The target, a DUF1828 domain-containing protein from Marinilactibacillus: MTAKNQIRDLLENTYGKIITKELESGETEFVYHADYLDHPFLLIVQIDEAQKLLIMSIMFTDSNADQLLLNQEELKSLKEQYPKYFVDLIDQNLVLTDAINFLKDTYSIEFVEERLSKLEAEAYTILDKIYG

The starting design, a 72-residue minibinder: NNGLSLFARILEAIERNFRRRLDKIKKVAKENPEKVTPELAEKIAELQRMVEEKDDPDSTQKLVLDIQERLD

Co-folded model of the target and the binder:
């Protein structure tokens, strides 16, 4: 079973409805529209089979968020608080990203599940800090 | 929006993150030369090459974290 098929199965079993997009450049993108206490976010899982790269991201999409809460000082603070994630703004949305290479000796679908669960838990923590 | 896919924009954000961390690591190393062993200097040089060559982000991230821990 390919890594893509294992990851699709994991996401469908965990979240149910997953939006799948095949990019012209060859990557596969899975998107789950989530919310936490009425605050929407996206869970995005992208697979580049050619480079054996799995990218998992949380994008905070609440359009009513005060952008002043995500100014440069707050962004710098979040980057320092979460050094194991790539933290940035994409289209003024806060994004946390984790990257995994399939070729590593430690790759398994269970490892992906653990990393995904940890990333999702941080989304809840961040939403609690912003809106709590 | 720019004209890049979300995948490409996330990769650009990862690359920006690595450049920022490399610059910070180099600054901290200059300010604390007593912490910079020959082994750590080799790792910083390796990180520089990985960032410039846009090497595997998983491996690059692990090296960043290793260097930061040694500088603490």

The site centered on the target's strands, where hydrophobic I44, L53, I55, F86 and I90 lay among acidic E27, D48 and D88. Binder helix 1 covered much of this surface, while helix 3 and the loop before it reached target P83, K84 and A99 through N101. All structures and binding outcomes here were computed rather than measured.

Each mutant was built on, and compared with, the best design so far: the template.

## Mutant 1: S59T

When S59T was applied to helix 3, predicted binding stayed flat. Serine had no steady partner, and the slightly bulkier threonine only grazed target K104. The starting design remained the template.

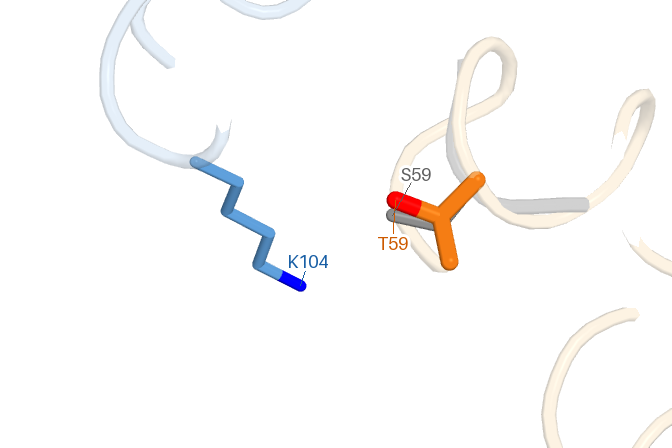
S59T beside target K104, with the old side chain gray, the new one orange and target residues blue. Throughout, dashed lines are the polar contacts of just the one model drawn; the text counts only contacts that most of the models share.

## Mutant 2: F7Q

The prediction for F7Q, in helix 1, was strongly affinity-reducing. Phenylalanine had rested against target E27, Q46, D48 and I55. Glutamine kept only E27 and Q46, and binder D58 lost its hydrogen bond to the backbone of target N101. A broad ring probably filled this spot better than a flexible amide.

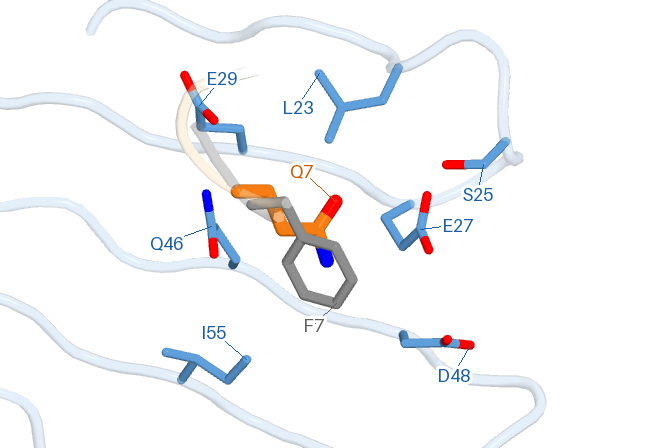
F7Q among target E27, Q46, D48 and I55.

## Mutant 3: L6S and P57I

With L6S and P57I included, the binder was expected to underperform the template. In helix 1, S6 traded leucine's packing against target I44 for hydrogen bonds to target E29 and Q46. In helix 3, I57 kept proline's contacts with target L53 and A99 and added F86 and N101. Neighboring binder D58, however, left target I100 and bonded to N101 differently. Either replacement could have been responsible.

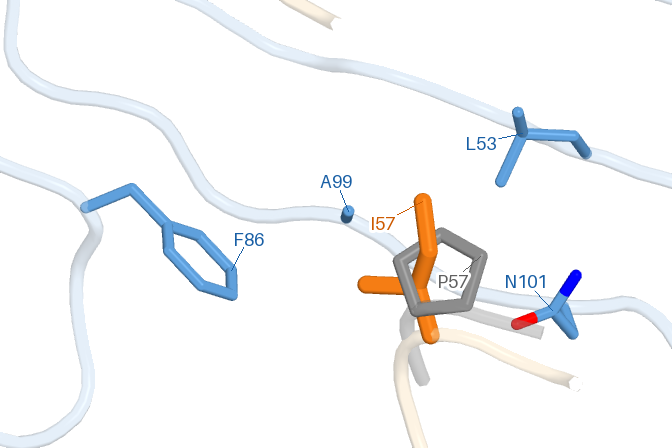
P57I with target L53, F86, A99 and N101.

## Mutant 4: L11P and L65R

Once L11P and L65R were applied, predicted binding fell steeply. L11 had touched target I55, and L65 target P83 and K84. The mutant could not be placed reliably, leaving no new contacts to inspect. Proline may have disrupted helix 1, and arginine in helix 3 may have repelled target K84.

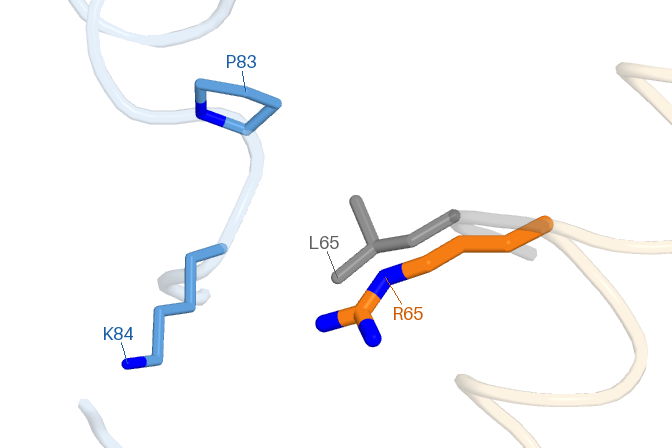
L65R with target P83 and K84.

## Mutant 5: F7Y

The computed verdict on F7Y was affinity-enhancing. Tyrosine kept a ring against target E27, Q46 and D48, gave up I55 and formed a hydrogen bond to D48. Set beside F7Q, this suggested that a polar group helped here provided the ring stayed. This mutant became the template.

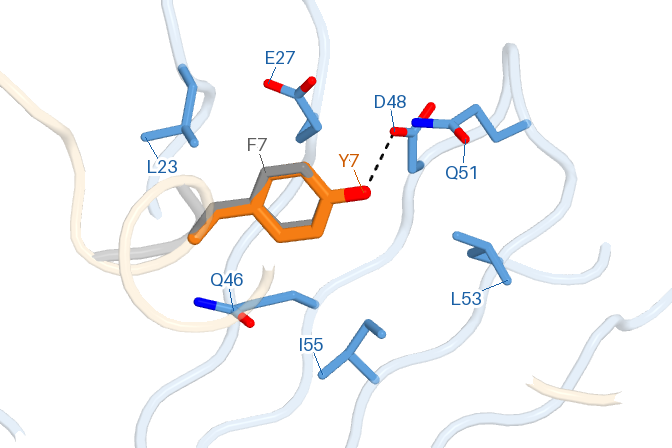
F7Y among target E27, Q46, D48 and I55.

## Mutant 6: L6K and R20M

Carrying L6K and R20M in helix 1, the binder was predicted to trail the template. K6 still touched target I44 and added a salt bridge to E29. M20 stayed against target K79 without arginine's like charge. Both changes looked reasonable, so the contacts did not explain the decline.

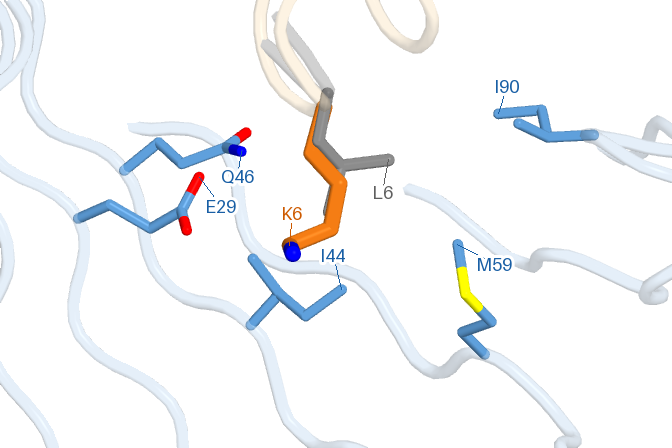
L6K near target E29, I44 and Q46.

## Mutant 7: A13R

When A13R went into helix 1, modelled binding went down. Alanine had simply touched target D88; arginine added a salt bridge to it, packing against I90 and a hydrogen bond to the L89 backbone. Elsewhere, binder R21 stopped packing against target P83, and binder D58 lost its bond to the target N101 backbone. The long side chain may have shifted the binder at the expense of distant contacts.

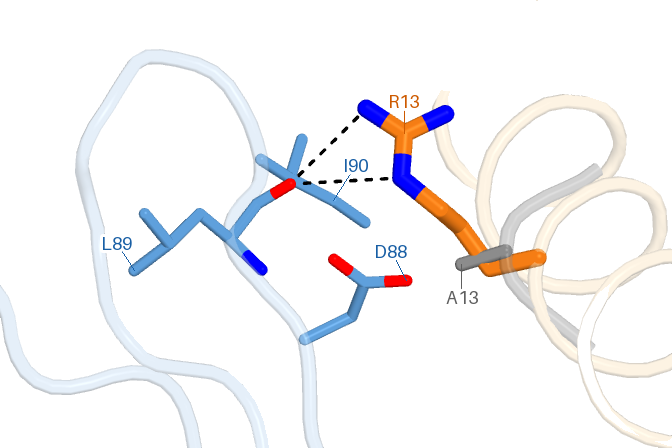
A13R with target D88, L89 and I90.

## Mutant 8: D56I

D56I, in the loop before helix 3, was predicted to be sharply affinity-reducing. Aspartate had made a hydrogen bond to target N101 and a salt bridge to K104. Isoleucine's side chain could make neither and merely leaned on N101. Binder D58 and S59 also lost hydrogen bonds, suggesting that D56 supported a wider polar network.

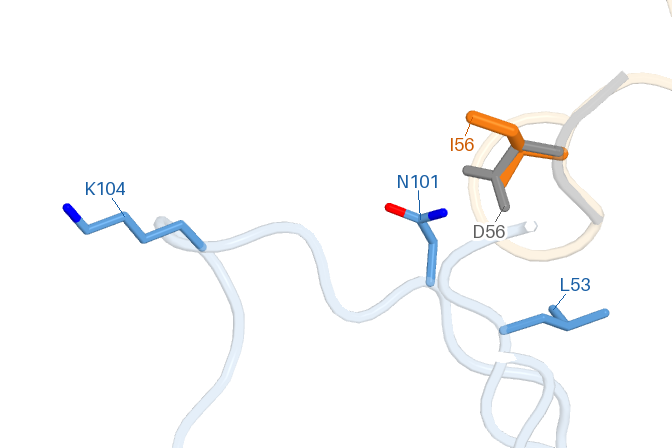
D56I with target L53, N101 and K104.

## Mutant 9: K24Q and K62Q

With K24Q and K62Q in place, the binder was expected to outbind the template. Position 24, in helix 1, had no steady target contact before or after. In helix 3, K62 had only brushed target T106, whereas Q62 hydrogen-bonded to target K104, whose salt bridge moved from binder D56 to D58. Removing positive charge near that lysine plausibly helped, though neither replacement was tested alone. Both joined the template.

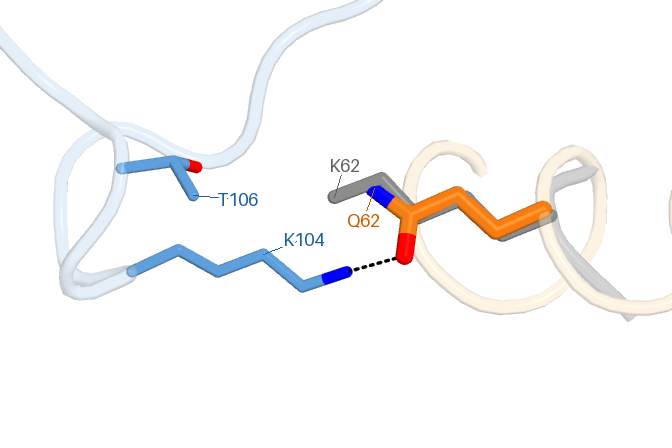
K62Q near target K104 and T106.

## Mutant 10: S5F and N17A

Applying S5F and N17A lowered predicted binding. In the opening loop, S5 had grazed target L23, and phenylalanine found no lasting partner. In helix 1, A17 touched target F86 as asparagine had. Binder R21 rearranged its contacts, and binder L65 left target K84. An exposed ring or the smaller side chain at 17 might each have carried a cost.

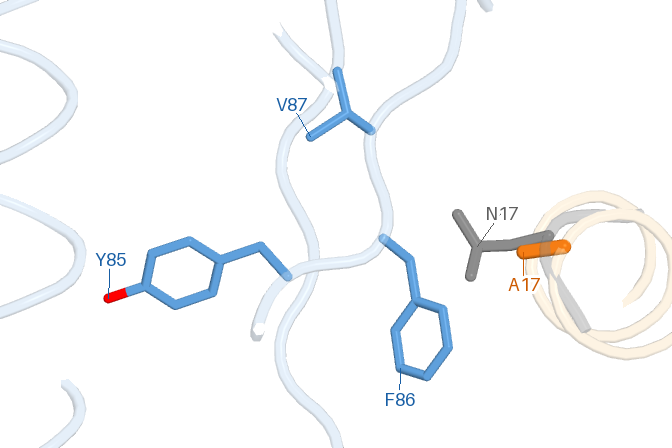
N17A with target Y85, F86 and V87.

## Mutant 11: P57Y

The prediction for P57Y was strongly affinity-reducing. Tyrosine kept the contacts with target L53 and A99, and its backbone bonded to N101. But binder D56 and D58 lost their hydrogen bonds to that same asparagine, and D58 left target I100. Compact, rigid proline probably held its neighbors in position.

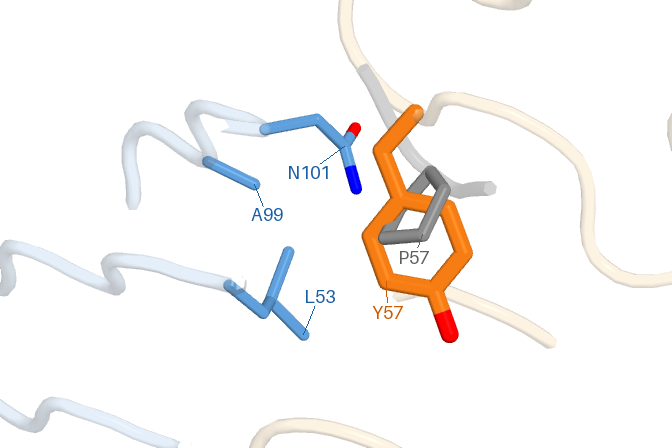
P57Y with target L53, A99 and N101.

## Mutant 12: Q61N

With Q61N in helix 3, the binder was predicted to track the template closely. The shorter amide still touched target F86 and bonded to the K84 backbone, losing only the bond to P83, which seemed dispensable. The template kept Q61.

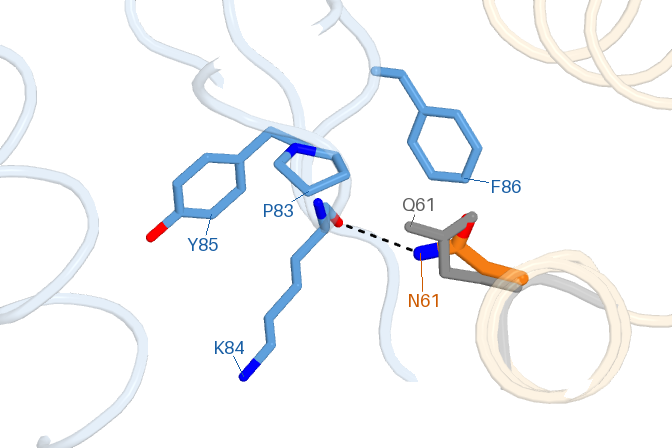
Q61N beside target P83, K84 and F86.

## Mutant 13: P57M and S59W

When P57M and S59W were applied, computed binding dropped sharply. M57 made the same contacts as Y57 had, and binder D56 and D58 again lost their hydrogen bonds to target N101. W59 lay against target K104, where serine had made a hydrogen bond in the template. The repeated pattern pointed toward the missing proline, although tryptophan may have contributed.

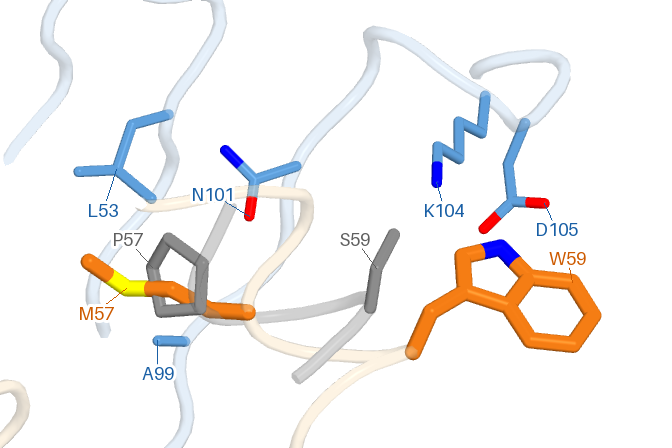
P57M and S59W with target L53, A99, N101 and K104.

## Mutant 14: R21K and D58A

Together, R21K and D58A were modelled as heavily affinity-reducing. In helix 1, K21 kept arginine's hydrogen bond to the target P83 backbone but not its packing there. A58 still touched target I100 and N101, but lacked the bond to the N101 backbone and the salt bridge to K104. The lost carboxylate seemed the likelier cause, though it was not tested separately.

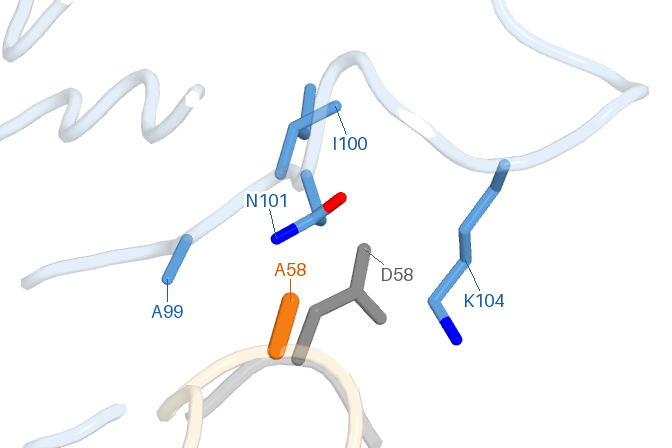
D58A with target A99, I100, N101 and K104.

## Mutant 15: A13H and R21S

As long as A13H and R21S were included, the binder was expected to fall far behind the template. H13 hydrogen-bonded to target D88 and reached I90, while the short S21 lost arginine's hold on target P83. Binder I10 and Q61 also lost contacts. The cost could have come from either position.

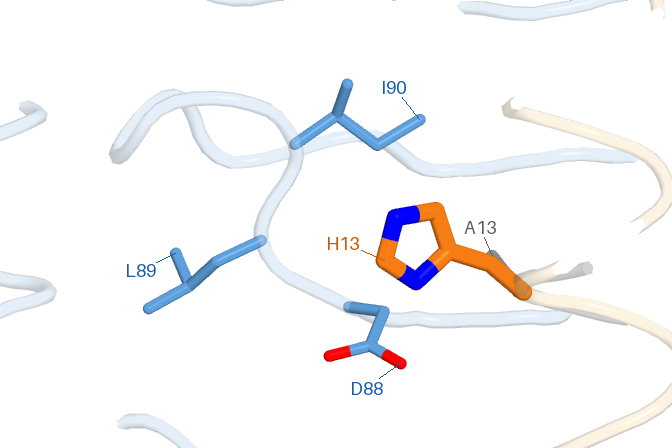
A13H with target D88, L89 and I90.

## Mutant 16: A41K

Applying A41K left predicted binding about level. Neither side chain at this helix 2 position made steady contact with the target, which probably explained the indifference. The template stayed as it was.

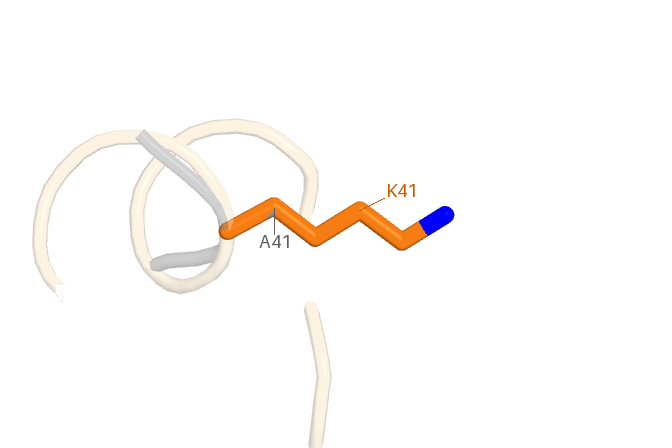
A41K, with no target residue near enough to draw.

## Mutant 17: A13L and R20F

The computed verdict on A13L with R20F was affinity-enhancing. L13 kept alanine's contact with target D88 and extended onto hydrophobic F86, I90 and V95. F20 removed the like charge beside target K79 and lay against both K76 and K79, presumably along their hydrocarbon stems. Binder R16 and N17 gained hydrogen bonds to the target backbone, while binder R21 and Q61 lost bonds to P83 and K84, respectively. Better nonpolar packing was a plausible cause, though the credit could not be divided. Both replacements were kept.

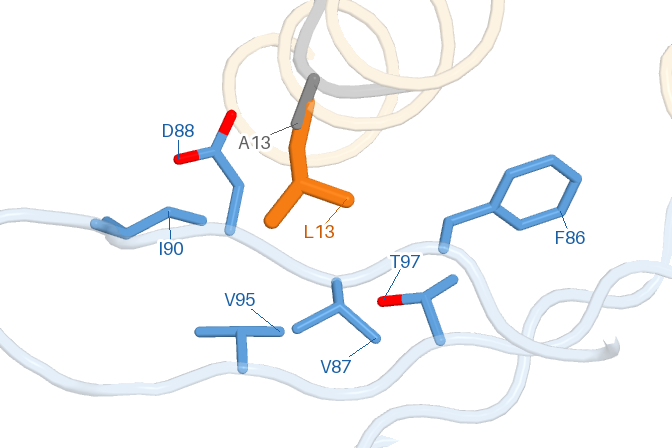
A13L among target F86, D88, I90 and V95.

## The final design and its lessons

Mutant 17 was the best design overall. It carried F7Y, A13L, R20F, K24Q and K62Q, had a confidently modelled interface, and was predicted to bind far better than the start.

Its sequence: NNGLSLYARILELIERNFRFRLDQIKKVAKENPEKVTPELAEKIAELQRMVEEKDDPDSTQQLVLDIQERLD

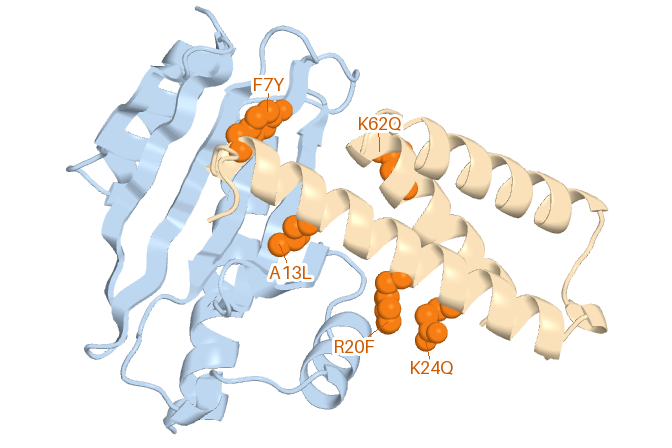
The final complex, with the target pale blue, the binder pale orange and side chains that differ from the start as orange spheres.

Along binder helix 1, the predictions favored an aromatic ring at 7 that could hydrogen-bond to target D48. They also favored, as a pair, leucine at 13 against target F86, I90 and V95 and phenylalanine at 20 against target K76 and K79. Binder R9 and R16 supplied salt bridges to target D91 and D88 but were never varied. Binder L6, L11, N17, R21 and L65 looked worth keeping, though each was changed only as part of a pair.

Around the start of helix 3, the predictions favored binder D56, P57 and D58: carboxylates flanking a rigid proline and engaging target N101 and K104. Neutral glutamine at 62, introduced with K24Q, suited the same region.

They disfavored losing the ring at 7, putting arginine at 13, and swapping any of positions 56 to 58 for the hydrophobic side chains tried. New local contacts were not enough: every mutant that lost the bond from binder D58 to the target N101 backbone was predicted to bind less well, whatever it gained elsewhere.